Editing a minibinder against an HxlR-type helix-turn-helix protein

The target is an HTH hxlR-type domain-containing protein, with this sequence: MSRKLIHNPNHCPMIHATNIIGNKWAPIIIYVLEERKLRFGQLVVFVEGISRKVLTEQLKELEQKKVVKRESFAEVPPRVEYSLTEWGKELLPILSQLCTWGAGISIDSDDEKNITIQKRV

The starting binder has 63 residues: GLSLKQRMKRILRIQIMLLIRMNKIAGNGAHRAEYERLKARYAYLEKELQKKLAQYDREEAAQ

Here is the predicted structure of the unmutated complex.
């Protein structure tokens, strides 16, 4: 087994991370999947505003990067489900910290009804 | 009111907010009771979401 980082020990692994989460859709898809399995049509519903073409491209890229897995079940009719790999699930706490920082979320409220994401303009 | 799609999206939005708060307070003993309450609410909402996902699939197949 070889690792590409062995050839460039001074390269920042941040480049690998930003290649995965540095676009508009990947973080949303990761949050939507979390610990569940979803079919393509369900993902279109949850990832608001994404086209089917873009979702297809995003899922293929995430699968290629081993963040998402695609499972095909031999039933009638055939069923395909998407979920996070164990590697992909490690992104969830990381994205949560980024979301808190980037959105200025006020989540220290003692009132659970006041959990609010503060949007930036 | 809300359509089935809108109810599914609302549940997911709440779950994401719960997850962010749970992640912030995870492992903090001073917030243990809050963490467990959020986790229980998340689990409840997941059961409701799964019911609505099944309903959504049935309605789409019937069109």
């Amino acid at each position: 087994m070889s690792r590409k980082l062995i050839h460039n020990p001074n390269h920042c692994p941040m480049i690998h991370a930003t290649n995965i989460i540095g676009n508009k859709w990947a973080p949303i898809i990761i949050y939507v999947l979390e610990e569940r399995k979803l079919r393509f049509g369900q993902l279109v519903v949850f990832v608001e505003g994404i086209s089917r073409k873009v979702l297809t491209e995003q899922l293929k890229e995430l699968e290629q990067k081993k963040v998402v897995k695609r499972e095909s079940f031999a039933e009638v009719p055939p069923r395909v489900e998407y979920s996070l790999t164990e590697w992909g699930k490690e992104l969830l706490p990381i994205l949560s910290q980024l979301c808190t920082w980037g959105a200025g979320i006020s989540i220290d409220s003692d009132d659970e009804k006041n959990i609010t994401i503060q949007k930036r303009v | 009111g809300l359509s089935l799609k809108q109810r599914m999206k609302r549940i997911l939005r709440i779950q994401i907010m719960l997850l962010i708060r749970m992640n912030k307070i995870a492992g903090n003993g001073a917030h243990r009771a809050e963490y467990e309450r959020l986790k229980a609410r998340y689990a409840y909402l997941e059961k409701e979401l799964q019911k609505k996902l099944a309903q959504y699939d049935r309605e789409e197949a019937a069109q």

The site on the target includes a hydrophobic patch (Tyr31, Val32, Leu38, Val45, Phe46), the charged residues Glu34, Arg36 and Arg39, and a helical stretch around Ser96. Two binder helices lie against it. Nothing here is measured: structures and outcomes alike are computed predictions. Each trial edits the baseline, the best design so far.

1. Binder Tyr42, on the second helix, rests against target Glu34 and hydrogen-bonds to it. With Tyr42 to Ile, is binding tightened or loosened? Loosened, by the prediction. Ile42 makes no steady contact, the pose shifts, and binder Glu46 comes near the like-charged Glu34. Losing the hydrogen bond probably contributes.

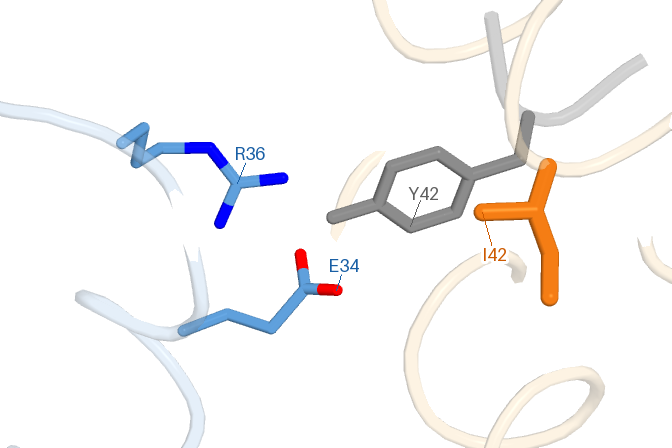
Tyr42 to Ile near target Glu34 and Arg36, with the old side chain gray, the new one orange and target residues blue. The close-ups each come from a single predicted structure, whose polar contacts are dashed; the text follows the consensus of the predictions, so the two can differ.

2. On the binder's first helix, Ile16 touches target Tyr31 and Ile20 touches Cys99; on its second, Arg41 has no steady partner. What verdict would you give Ile16 to Leu, Ile20 to Leu and Arg41 to Lys? Unfavourable; predicted binding goes down. Both leucines keep those contacts and Leu20 adds target Ser96, but binder Leu19 loses Tyr31. The altered branching may disturb neighbouring packing.

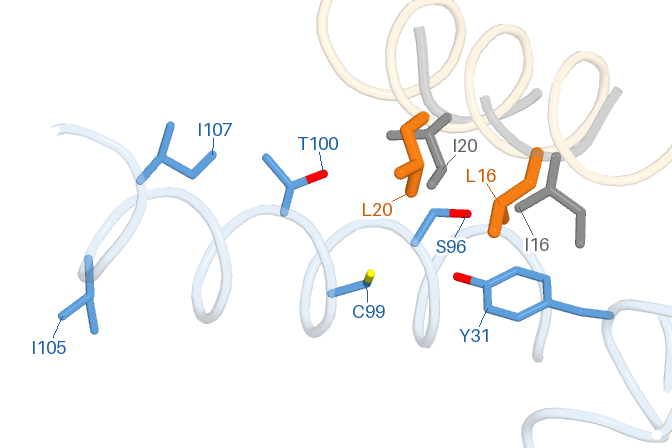
Ile16 to Leu and Ile20 to Leu near target Tyr31, Ser96 and Cys99.

3. Binder Lys5 touches target Val45, Ile16 touches Tyr31, Arg21 meets Ile107 and Asp108, and Leu53 sits against Leu38, Gln42 and Phe46. Would Lys5 to Arg, Ile16 to Asn, Arg21 to Ala and Leu53 to Gln improve on the baseline? No, a large predicted setback, with no reliable placement. Making two hydrophobic contacts polar is one plausible cause.

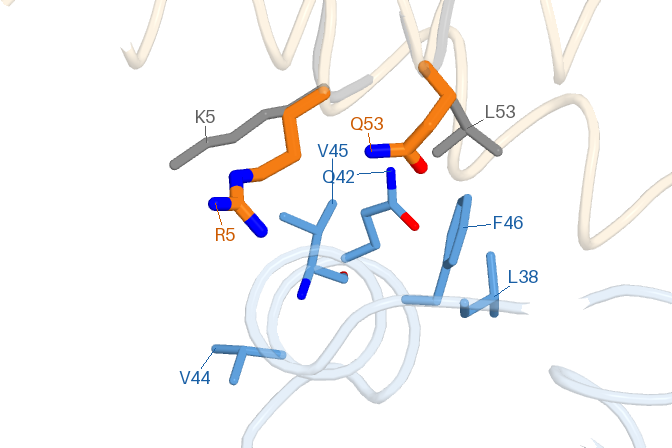
Leu53 to Gln and Lys5 to Arg, overlaid on the baseline pose near target Leu38, Val45 and Phe46.

4. Binder Lys24 forms a salt bridge with target Asp108. How does Lys24 to Ala affect complex formation? It is predicted to be about the same, so the baseline stays. Ala24 only grazes target Ile107, while binder Arg13 gains a salt bridge with Glu48. The old bridge seems dispensable or offset.

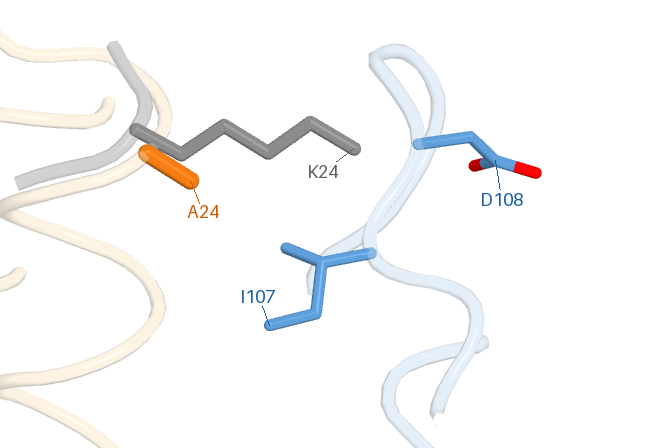
Lys24 to Ala near target Ile107 and Asp108.

5. Binder Lys9, on the first helix, lies against target Val45. True or false: the Lys9 to Tyr variant binds less tightly? True, far less tightly in the prediction, with no dependable pose. An aromatic ring may fit poorly where a flexible, positive chain sits near target Glu48.

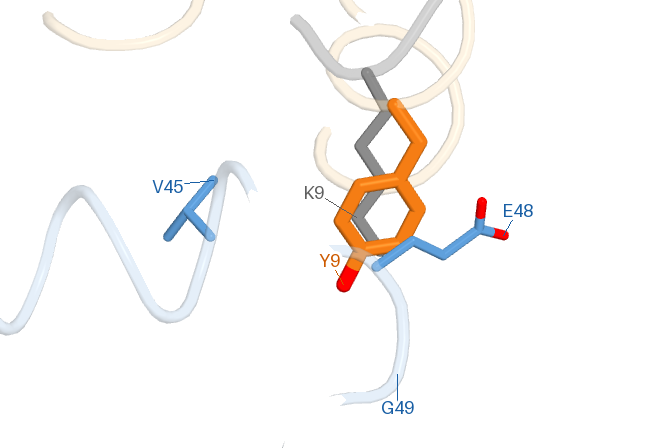
Lys9 to Tyr near target Val45 and Glu48.

6. Binder Leu19 touches target Tyr31 and Glu34, while Leu49 and Leu53 share target Phe46. What happens to affinity with Leu19 to Met, Leu49 to Pro and Leu53 to Val? Predicted affinity falls sharply, and the pose becomes uncertain. Proline probably disrupts the second helix, though its effect is not isolated.

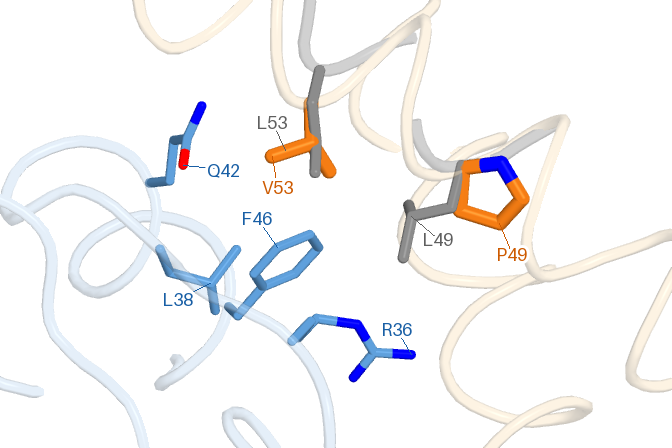
Leu53 to Val and Leu49 to Pro, overlaid on the baseline pose near target Leu38 and Phe46.

7. Binder Leu53 nestles against target Leu38, Gln42 and Phe46. Does Leu53 to Phe alone tighten or loosen binding? It greatly loosens modelled binding, leaving no convincing complex. Both side chains are hydrophobic, so size or shape is the likely problem.

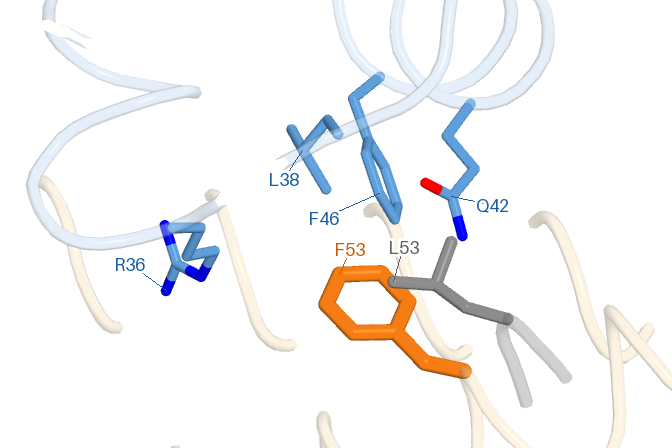
Leu53 to Phe near target Leu38, Gln42 and Phe46.

8. Binder Asn23, on the first helix, touches target Pro93 and Ser96. What is your verdict on Asn23 to His? Favourable; predicted binding goes up, and this becomes the baseline. His23 keeps both contacts, reaches target Leu92 and hydrogen-bonds to Ser96. Its ring seems to supply both packing surface and a polar partner.

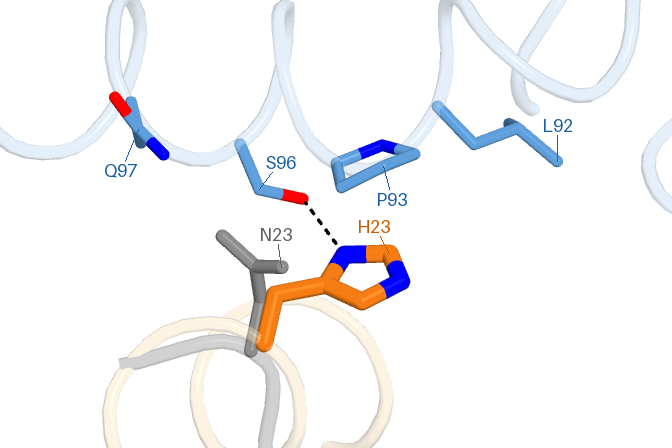
Asn23 to His near target Leu92, Pro93 and Ser96.

9. Binder Ile20 now touches target Tyr31, Ser96 and Cys99. Would Ile20 to Ala improve the binder? No, the prediction is a large setback. Ala20 merely brushes target Ser96 and Thr100, and binder His23 loses Leu92. A methyl group probably leaves this space underfilled in this baseline.

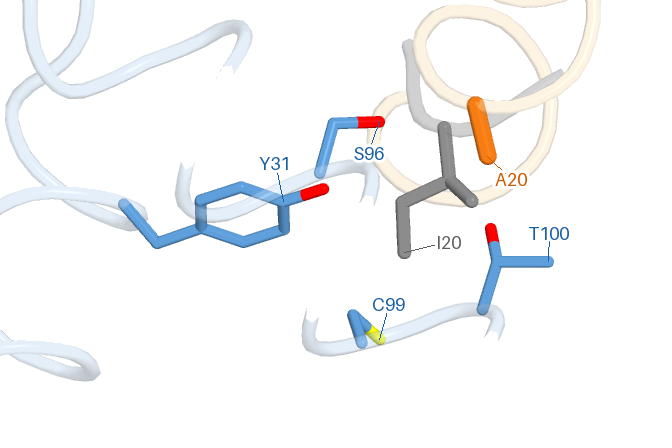
Ile20 to Ala near target Tyr31, Ser96 and Cys99.

10. Binder Met8 touches target Phe46, Tyr42 hydrogen-bonds to Glu34, and Arg21 now lacks a steady partner. What do you predict for Met8 to Val, Arg21 to Pro and Tyr42 to Phe? Complex formation is predicted to be strongly disfavoured, with no settled pose. A helical proline, shorter reach and a missing hydroxyl could each contribute.

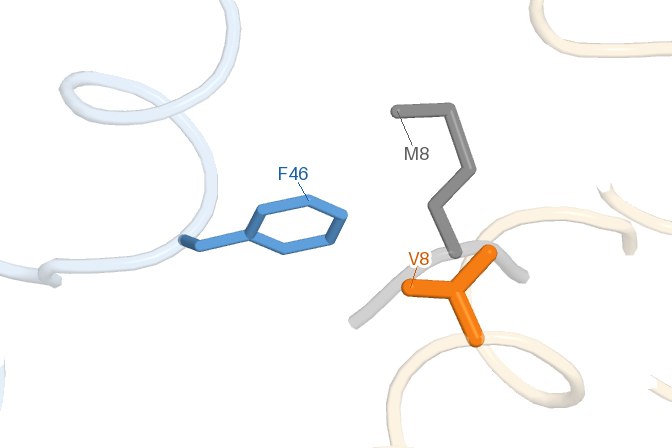
Met8 to Val, overlaid on the baseline pose near target Phe46.

11. Binder Met8 reaches target Phe46 from the first helix. True or false: Met8 to Ser weakens binding? True; computed binding is far weaker. Ser8 still touches Phe46, and contacts elsewhere are both gained and lost. Small, polar serine presumably covers the ring less well.

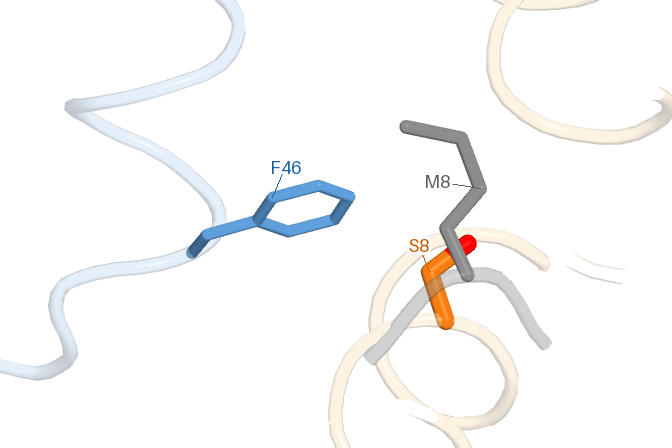
Met8 to Ser near target Phe46.

12. Binder Lys9 now forms a salt bridge with target Glu48, Leu12 touches Val32 and Phe46, and Ile16 and Leu19 share Tyr31. What happens to affinity with Lys9 to Tyr, Leu12 to Phe, Ile16 to Leu and Leu19 to Tyr? Predicted affinity falls steeply, and no trustworthy pose emerges. Three new rings may crowd the interface; Tyr9 alone is already damaging in trial 5.

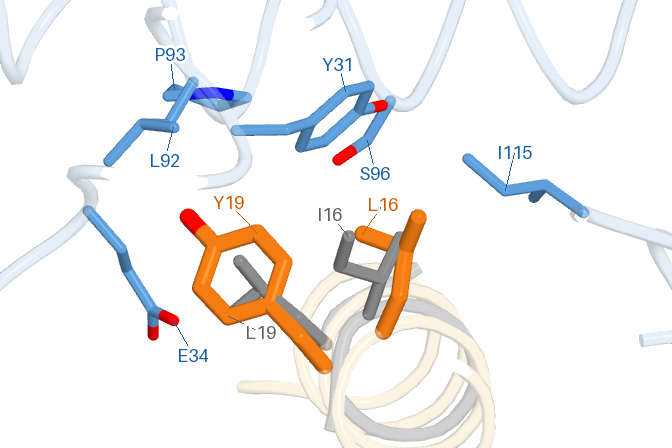
Leu19 to Tyr and Ile16 to Leu near target Tyr31 and Glu34.

13. Binder Lys9 meets target Val45 and Glu48, Ile16 and Ile20 share Tyr31, and Tyr42 hydrogen-bonds to Glu34. With Lys9 to Arg, Ile16 to Gln, Ile20 to Ala and Tyr42 to His, is binding tightened or loosened? Greatly tightened, by the prediction, and all four edits join the baseline. Arg9 hydrogen-bonds to the backbone of Val45, Gln16 touches Tyr31 and makes a backbone hydrogen bond to it, and His42 keeps the Glu34 bond. The new bonds may outweigh the sparse contact of Ala20, costly alone in trial 9, but no single edit can be credited.

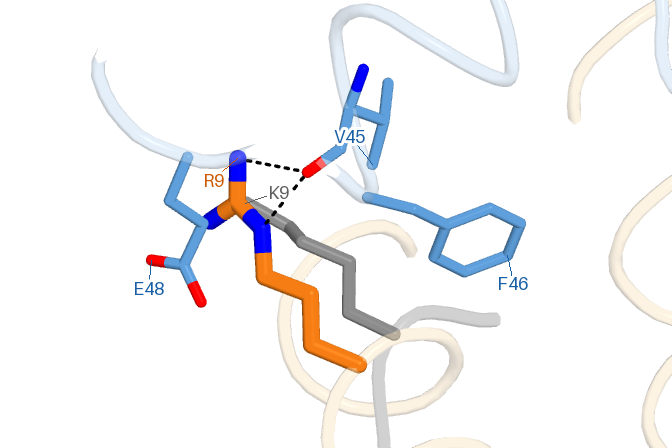
Lys9 to Arg near target Val45, Phe46 and Glu48.

14. Binder Met8 and Leu49 touch target Phe46, His42 bonds to Glu34, and Arg41 has no steady contact. How would you judge Met8 to Tyr, Arg41 to Tyr, His42 to Asn and Leu49 to Lys? Very unfavourable; predicted binding drops far, and placement is unreliable. Added bulk and charge around Phe46 may be responsible.

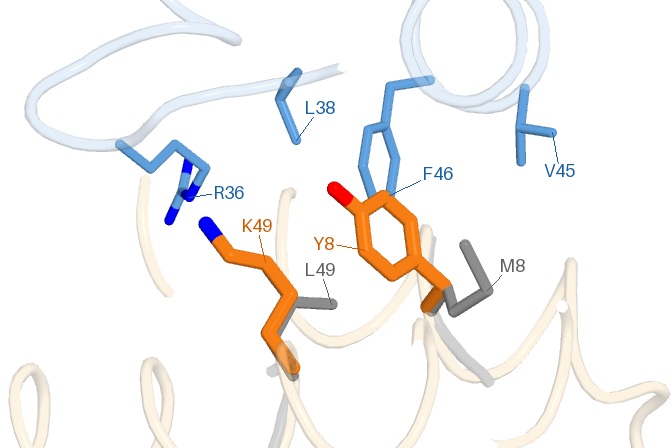
Met8 to Tyr and Leu49 to Lys, overlaid on the baseline pose near target Arg36 and Phe46.

15. Binder Leu12 touches target Val32 and Phe46, while Gln15 hydrogen-bonds to target Arg36 and Gln50 grazes it. Would Leu12 to Ile, Gln15 to Leu and Gln50 to Glu be an improvement? No, a large computed setback. Ile12 loses Val32, Leu15 cannot make the hydrogen bond, and Glu50 has no steady partner. These losses may add to repulsion as binder Glu46 nears target Glu34.

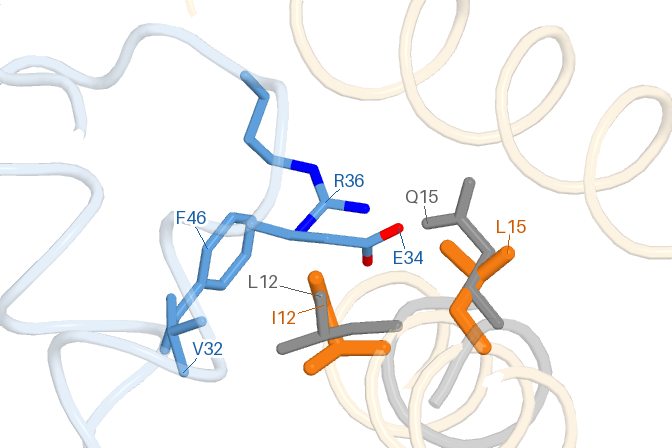
Leu12 to Ile and Gln15 to Leu near target Val32, Arg36 and Phe46.

16. Binder Ile11 and Lys24, on the first helix, and Lys52, on the second, have no steady target contact. What do you expect of Ile11 to Thr, Lys24 to Ala and Lys52 to Leu? Complex formation is predicted to be favoured, and all three edits are kept. Elsewhere, binder Met8, Leu49 and Asp57 gain packing against target Val45, Arg36 and Arg39, respectively. The edited residues still lack steady contacts, so their role is unexplained.

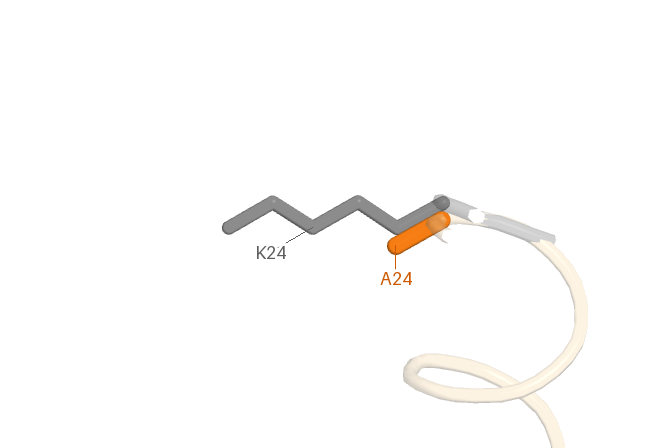
Lys24 to Ala, with no target residue close enough to draw.

The best design comes from trial 16 and is predicted to bind far better than the start: GLSLKQRMRRTLRIQQMLLARMHAIAGNGAHRAEYERLKARHAYLEKELQKLLAQYDREEAAQ

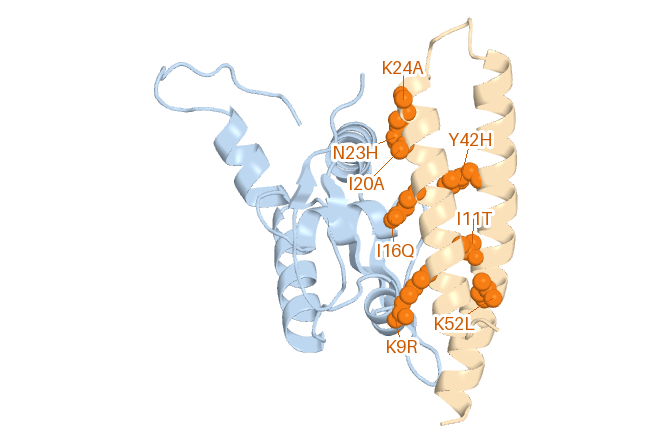
The final complex, with the target pale blue, the binder pale orange and side chains that differ from the start as orange spheres.

For this target, the predictions favour hydrophobic, non-aromatic side chains around its Phe46, supplied by binder Met8, Leu12, Leu49 and Leu53. Single edits support Met8 and Leu53 most directly, along with His23 against target Ser96. The favoured design also pairs binder Arg9 with target Val45 and Glu48, Gln16 and Leu19 with Tyr31, Gln15 and Glu46 with Arg36, Asp57 with Arg39, and a hydrogen-bond donor at position 42 with Glu34.

The predictions argue against aromatic rings at binder positions 9 and 53, serine at 8 and, less directly, proline within either helix. Alanine at 20 fares well only alongside the accompanying edits at 9, 16 and 42.